The starting design is a 66-residue helical minibinder that lies along a helix of its target, the conjugal transfer protein TraD from Alphaproteobacteria. Structures and outcomes here are computed rather than measured, with every verdict on binding drawn from a predicted interface.

Target sequence: MRKPRDYDAELKGLEAKAKELKSRKVQQLGELVIATGADAFSADELAGALIVLAETTDTGKREAWAKRGAAFFQRRSRRSQKRADRNAKSTPAQSSGTQPASGDNGAA

Starting binder: SSVITKEEVKEFKKIAKKILSPKKYKKASKKIDEIAKEANKGNSNNPLAKLFATLIIIIVIEKLAS

This is the structural model for those sequences.
């Protein structure tokens, strides 16, 4: 056997990590469906749409989808940053009022 | 920042070297580099990117070890 004892430990470690990542993949895909609003479809509609997606081989479509997805993730990150900045600077903008220094009060 | 860091690539190659023949290790090492390069083109704000790339790397090592 060419495989020494530390081979078994390393392979078992990889298998455990793969099992963990597969479980997390399911969770993250479910969260993505909700975050994009795709959970508004019925179960049959969602399944059918996902089957069409999985069958798509057009690289132009896939690139366009990837670009839209990247923008979605970036917009969520930027929105969190803008909300923090806006909270630090939240004073209502006022139009510049006409504030006459009106020096001409009648003494009276 | 990187989806798959250089340190993570090094750790996967270290594991692959321990469990693969030298010829299979060369193949795995090249595939790991390619997977990391492709993943690092992606959006690091997407949590799925690192998860998918890491899982693919592990599967490649397991397949070559079988």
């Amino acid at each position: 056997m060419r495989k020494p004892r530390d081979y078994d430990a390393e392979l078992k470690g990889l298998e455990a990590k793969a099992k963990e990542l597969k479980s997390r993949k399911v969770q993250q895909l479910g969260e993505l469906v909700i975050a994009t609003g795709a959970d508004a479809f019925s179960a049959d509609e969602l399944a059918g749409a996902l089957i069409v997606l999985a069958e798509t081989t057009d690289t132009g479509k896939r690139e366009a989808w990837a670009k839209r997805g990247a923008a979605f993730f970036q917009r969520r990150s930027r929105r969190s940053q803008k909300r923090a900045d806006r909270n630090a600077k939240s004073t209502p903008a006022q139009s510049s009022g006409t504030q006459p220094a009106s020096g001409d009060n009648g003494a009276a | 920042s990187s989806v798959i860091t250089k340190e993570e690539v090094k750790e996967f190659k270290k594991i692959a070297k321990k469990i693969l023949s030298p010829k299979k290790y060369k193949k795995a090492s090249k595939k790991i580099d390619e997977i990391a390069k492709e993943a690092n083109k992606g959006n690091s704000n997407n949590p799925l990117a690192k998860l998918f790339a890491t899982l693919i790397i592990i599967i490649v090592i397991e397949k070559l070890a079988s």

The binder's third helix supplies most of the contact. Its L48, L51, F52, T54, L55, I58 and I61 form a largely nonpolar stripe that follows the target from L32 back to L14. From the binder's first helix, I15, K18 and I19 gather around target E10, with K18 forming a salt bridge. At the other end, binder N43 hydrogen-bonds to the backbone of target A70, while binder N46 and P47 rest against target F73.

Each candidate is made from the best design so far, the working design, and compared with it.

The first candidate, K18H, is predicted to bind much more weakly. The lysine lies against target E10 and pairs with its negative charge. Histidine is shorter and mostly uncharged at neutral pH, so it probably cannot keep that salt bridge, and the binder is left without a reliable pose.

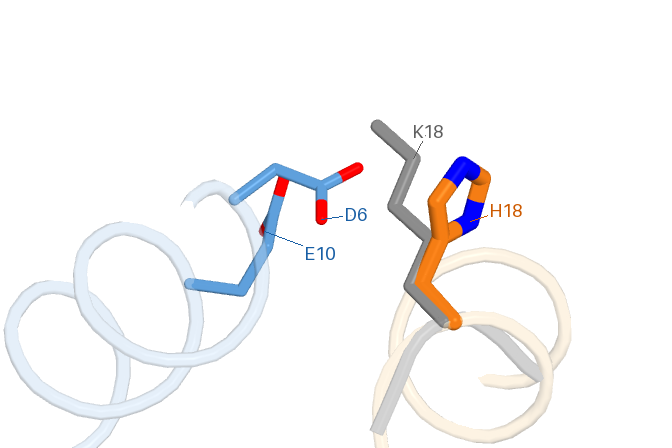
K18H overlaid on the earlier pose, with the old side chain in gray, the new one in orange and target D6 and E10 in blue. The close-ups each come from a single predicted structure, whose polar contacts are dashed; only those that persist from model to model count as bonds in the text.

K18M also gives much weaker predicted binding, again with no dependable placement. Methionine keeps much of lysine's length and flexibility but has no charge. Together, the two substitutions suggest that reaching target E10 is not enough and that the positive charge matters.

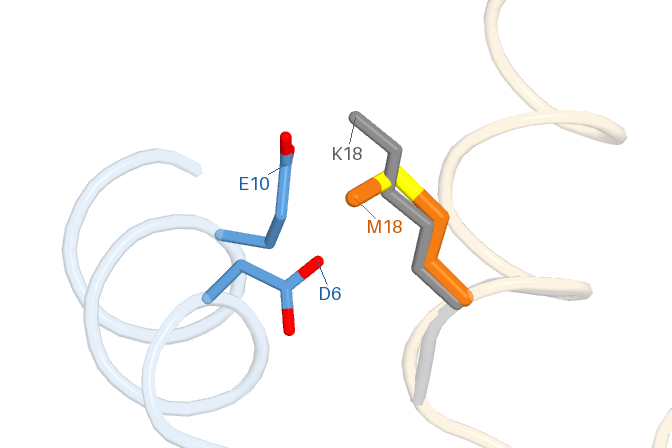
K18M overlaid on the earlier pose, beside target D6 and E10.

With I19V, the binder is predicted to bind more tightly, and this becomes the working design. Valine is one carbon smaller than isoleucine, yet it keeps the contacts with target Y7 and E10 and adds target L11. The smaller branched side chain may let the first helix settle more snugly.

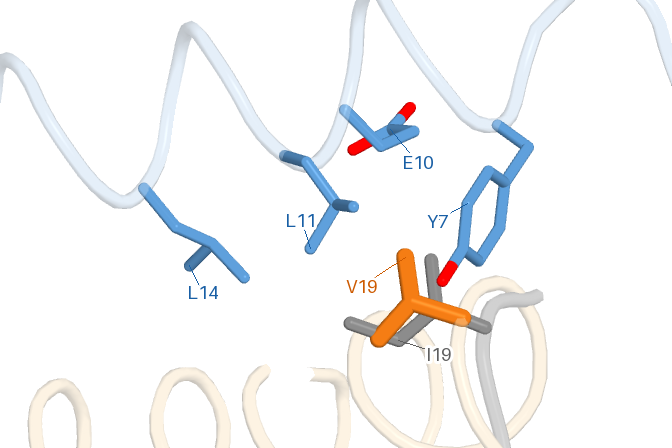
I19V among target Y7, E10, L11 and L14.

The combination I15M, N43S and A65P is predicted to bind more weakly. Methionine only grazes target L14, where isoleucine was packed, and position 43 stays in marginal contact with target A70. Proline, which lacks a backbone NH and fits poorly in helices, loses the backbone hydrogen bond between binder A65 and target Y7. Either loss could contribute.

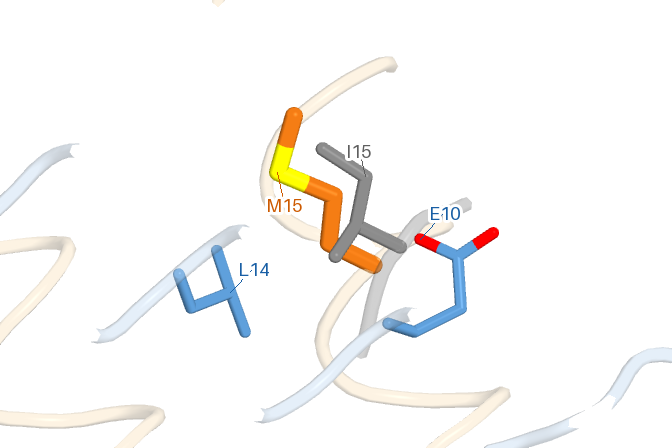
I15M beside target E10 and L14.

L48E, F52L, I61M and E62F together weaken predicted binding sharply, leaving no trustworthy pose. Replacing E62 removes a like-charge encounter with target E15, but L48E puts a charge where leucine met target Q28 and F73. The side chains facing target K25, L29 and L14 change shape too, so the cause cannot be isolated.

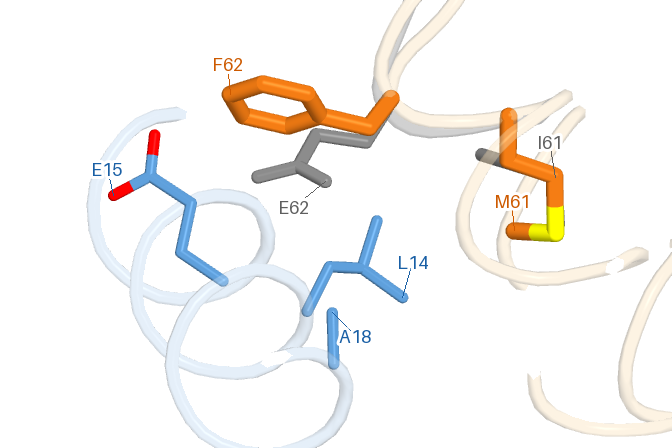
E62F and I61M overlaid on the earlier pose, near target L14, E15 and A18.

A candidate carrying I15F, V19T, L48F and I58R is predicted to bind far more weakly. Its placement is uncertain, so only the old contacts offer clues. Binder I58 sat against target L14, K17 and A18, where arginine would bring a positive charge to a mostly nonpolar patch beside a lysine. Threonine also adds polarity where valine touched target Y7 and L11.

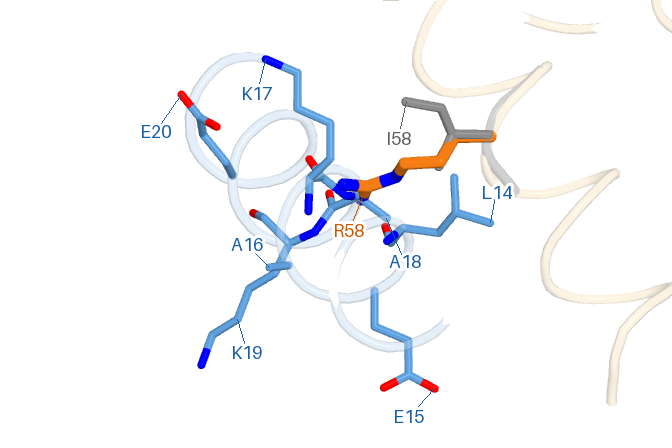
I58R overlaid on the earlier pose, along the target stretch from L14 to E20.

On its own, L51W makes predicted binding much weaker. The leucine fits among target L21, R24 and Q28, and long polar side chains like the last two offer carbon-rich stems to lean on. Tryptophan's rigid double ring is probably too large for that space, and no convincing complex emerges.

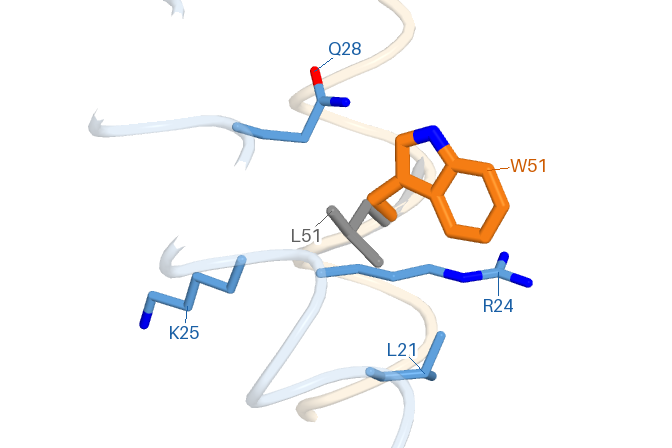
L51W overlaid on the earlier pose, among target L21, R24, K25 and Q28.

Next come V19W, N46L and E62H, predicted as a set to bind much more weakly. Tryptophan may crowd the site by target Y7, E10 and L11 that suited the compact valine. However, the residues touching target F73 and E15 change as well, and there is no settled pose to check that explanation against.

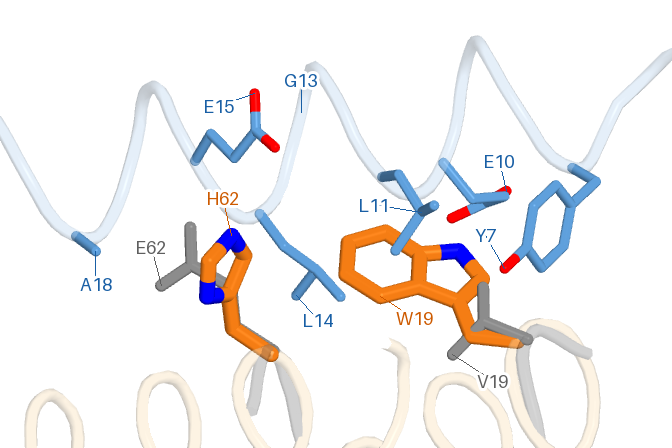
V19W and E62H overlaid on the earlier pose, near target Y7, E10, L11, L14 and E15.

With I15F, N43G, F52I and I59E, the candidate is predicted to bind more tightly, and all four mutations carry forward. Phenylalanine at 15 spans target E10, L11 and L14, where isoleucine reached only the last of these. I52 keeps target K25 but gives up L29, G43 loses a faint contact with target A70, and position 59 still just brushes target K22.

Elsewhere, binder K18 and A65 pick up target Y7 and L11 respectively, and binder L48 gains a backbone hydrogen bond with target Q28. Binder V19, P47 and I58 lose target E10, F73 and K17 in turn. The ring's broader coverage is a plausible source of the gain, though no candidate tests it alone.

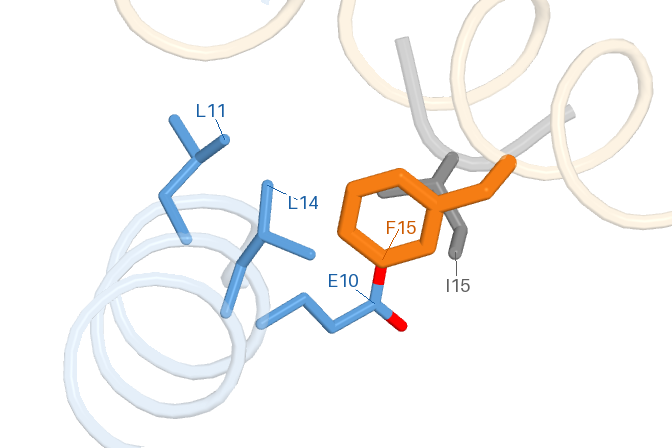
I15F beside target E10, L11 and L14.

Predicted binding falls steeply with I58K. The isoleucine rests on target L14, whereas the lysine version cannot be placed with confidence. A charged tip is probably unwelcome against that leucine and close to target K17, which also fits the earlier candidate containing I58R.

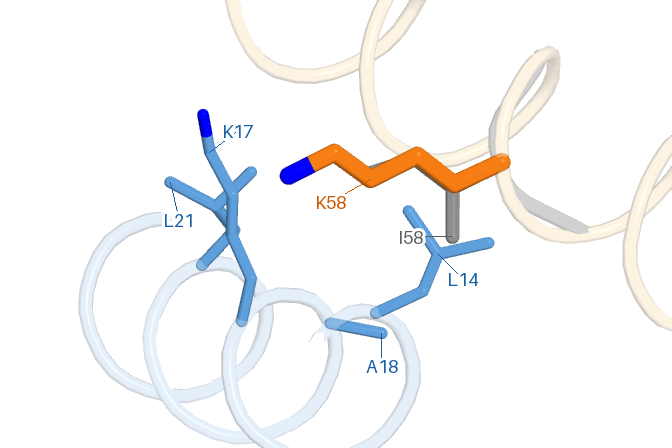
I58K overlaid on the earlier pose, near target L14, K17, A18 and L21.

F15M, L48F, I58M and I61V yield a candidate predicted to bind far more weakly, with no reliable pose. Three of the replaced residues touched target L14, while binder L48 met target Q28 and L29. All four replacements remain nonpolar, which suggests that shape matters here as well as hydrophobicity.

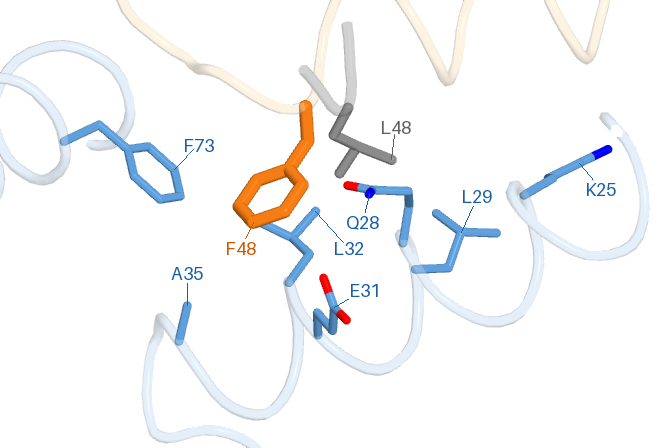
L48F with target K25, Q28, L29, E31, L32, A35 and F73.

The trio S2P, I56D and E62L is predicted to bind more tightly and joins the working design. Positions 2 and 56 have no lasting contact with the target before or after. At 62, glutamate touched target L14, and leucine covers both L14 and E15. Removing a negative charge near a target glutamate while extending the nonpolar stripe is a reasonable explanation, although the other mutations may act indirectly. Binder L51 also gains target K25 and binder I58 gains target A18, while the backbone hydrogen bond with target Q28 disappears.

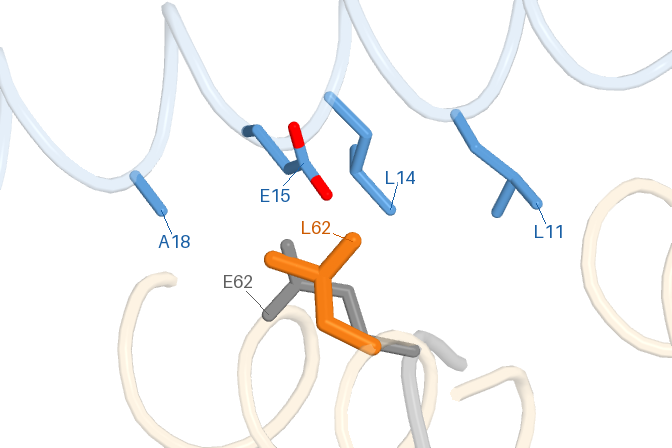
E62L beside target L11, L14, E15 and A18.

I61K leads to much weaker predicted binding. Like binder I58, this isoleucine lies against target L14, and once again lysine leaves the pose in doubt. The two single mutations suggest that this target leucine is best surrounded by nonpolar side chains.

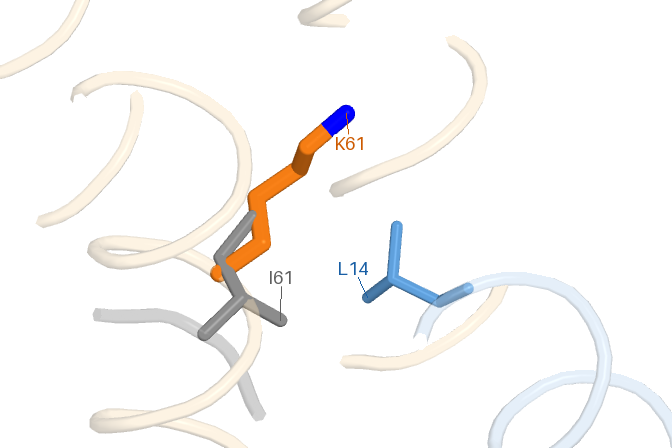
I61K next to target L14.

When L51A, L55F and I58K are combined, the binder is predicted to bind far more weakly and finds no clear placement. Alanine removes most of a side chain that touched target L21, R24, K25 and Q28, while phenylalanine adds bulk where leucine met target A18, L21, K22 and K25. I58K was already damaging alone, so the result says little about the other two.

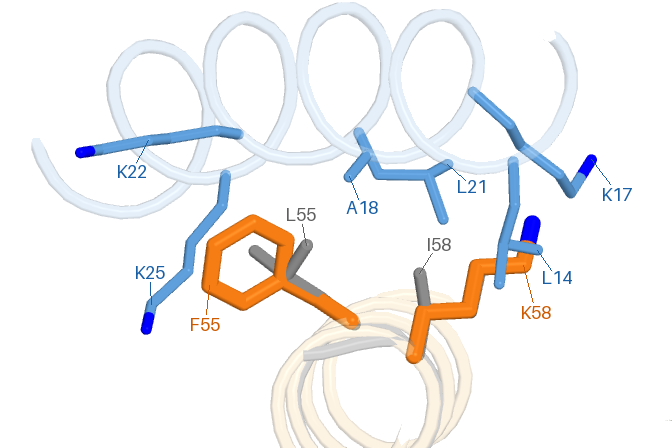
L55F and I58K overlaid on the earlier pose, with target L14, K17, A18, L21, K22 and K25.

For F15W, L55M and L62I, the prediction is much weaker binding. Tryptophan keeps target L14 but loses E10, methionine loses target A18, and isoleucine retains the partners that leucine had. Binder K18 also parts from target Y7, although binder V19 gains target E10 and A65 makes a backbone hydrogen bond with target Y7. These modest shifts do not fully explain so large a drop.

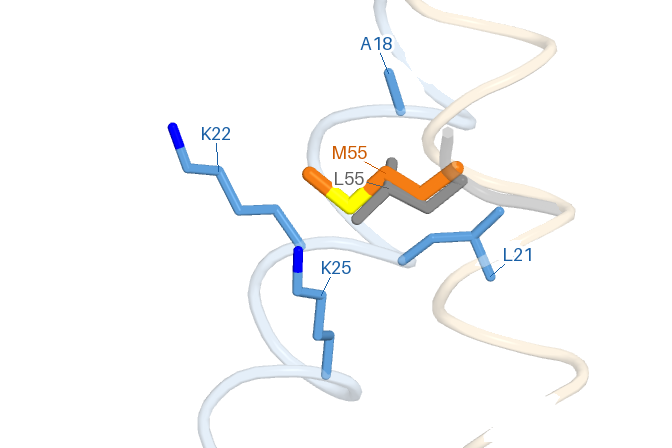
L55M among target A18, L21, K22 and K25.

A candidate with F15N, L48I, L51F and L62H is predicted to bind much more weakly, and its pose is unresolved. Asparagine and histidine put polar groups in place of two nonpolar neighbors of target L14. The other mutations reshape the leucines facing the target stretch from L21 to L32, so either region could be responsible.

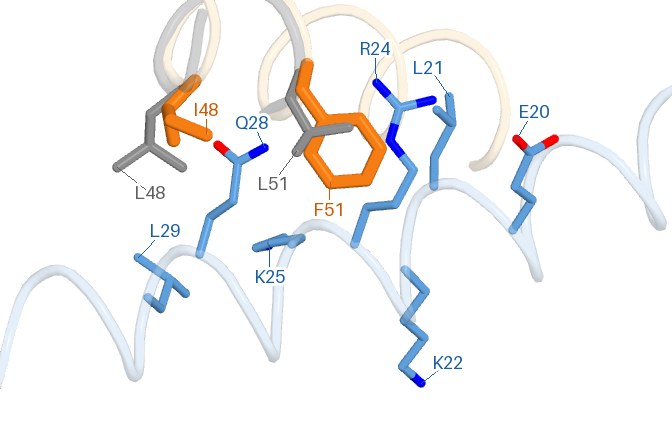
L51F and L48I overlaid on the earlier pose, near target L21, R24, K25, Q28 and L29.

Combining F15R, N46Q, L48H and L62H greatly weakens predicted binding. Some new contacts look attractive: R15 forms a salt bridge with target E10, H48 hydrogen-bonds to target Q28, and H62 reaches target L11. However, Q46 loses target F73, binder K18 loses target Y7, and binder V19 and A65 both leave target L11. The added polar interactions apparently do not repay the lost packing.

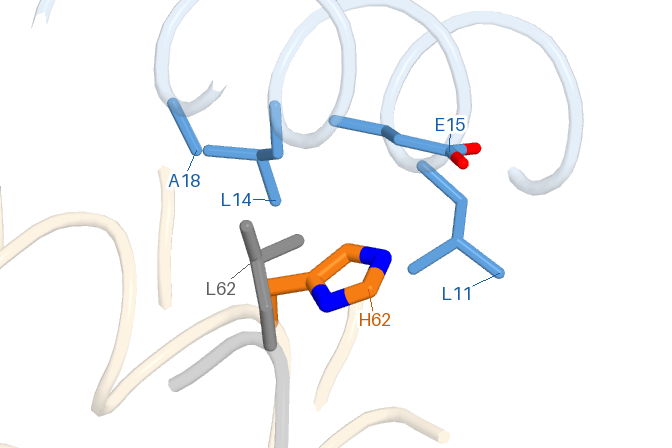
L62H beside target L11, L14, E15 and A18.

L55P is predicted to bind more weakly. Proline keeps target L21 and K22 but misses A18 and K25, and it may distort the binder's third helix. Farther away, binder F15 gains target L11, while binder K18 stops packing against target E10.

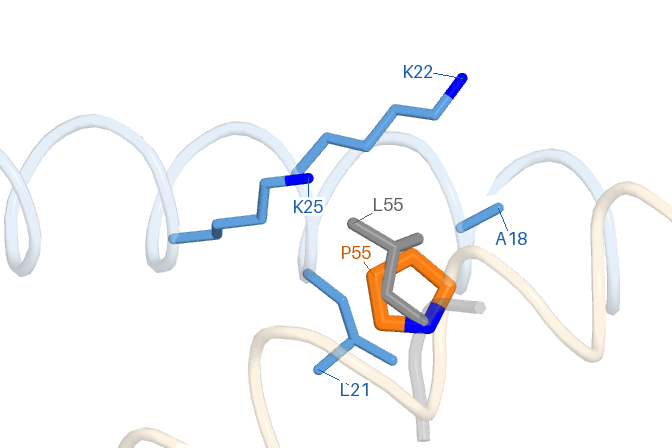
L55P among target A18, L21, K22 and K25.

With K18A, L48F and L55A, predicted binding is far weaker. F48 spreads across target Q28, E31, L32, A35 and F73, and nearby binder N45 and P47 also reach target F73. Meanwhile, alanine at 18 loses the salt bridge with target E10 and only skims Y7, and alanine at 55 gives up target A18 and K22. Extra contact at one end seems unable to offset those losses, though the effect of L48F alone is unknown.

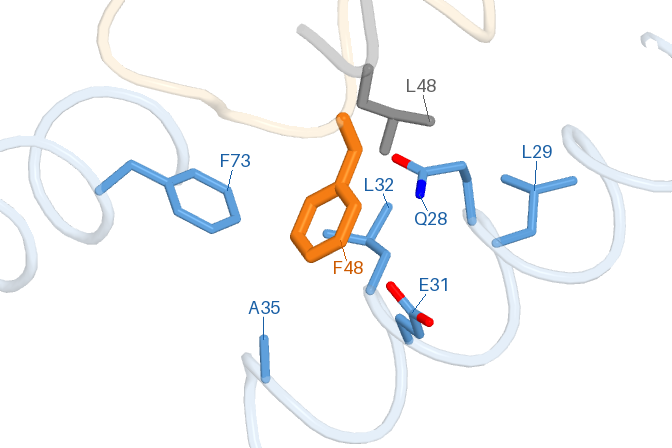
L48F with target Q28, L29, E31, L32, A35 and F73.

The best design overall is the one completed by S2P, I56D and E62L, which also carries I19V, I15F, N43G, F52I and I59E. It is predicted to bind much more tightly than the starting design, with a confidently modelled interface.

Final binder: SPVITKEEVKEFKKFAKKVLSPKKYKKASKKIDEIAKEANKGGSNNPLAKLIATLDIIEVILKLAS

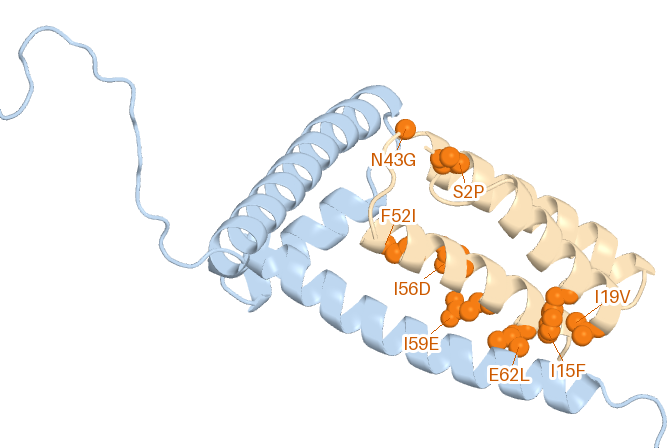
The whole final complex, with the target in pale blue, the binder in pale orange and side chains that differ from the start as orange spheres.

For this target, the predictions favor a long nonpolar stripe of medium-sized side chains on the binder's third helix. Leucines at 48, 51 and 55, supported by I52 and T54, follow the target from L32 back to A18, meeting both its leucines and its long polar side chains. Binder I58, I61 and L62 join F15 from the first helix to surround target L14. Beside that cluster, the predictions favor a compact valine at 19 against target Y7 and L11, and a lysine at 18 to pair with target E10. Binder N46 and A65 finish the edges, on target F73 and L11 respectively.

The clearest things to avoid, each shown by single mutations, are removing the positive charge at binder position 18, placing lysine at 58 or 61, putting tryptophan at 51 and introducing proline at 55. The combined mutations add a more tentative warning against polar residues at 15, 48 and 62, and against treating nonpolar side chains as interchangeable. Predicted binding is best with closely fitted nonpolar packing along the target helix and the lysine salt bridge kept in place.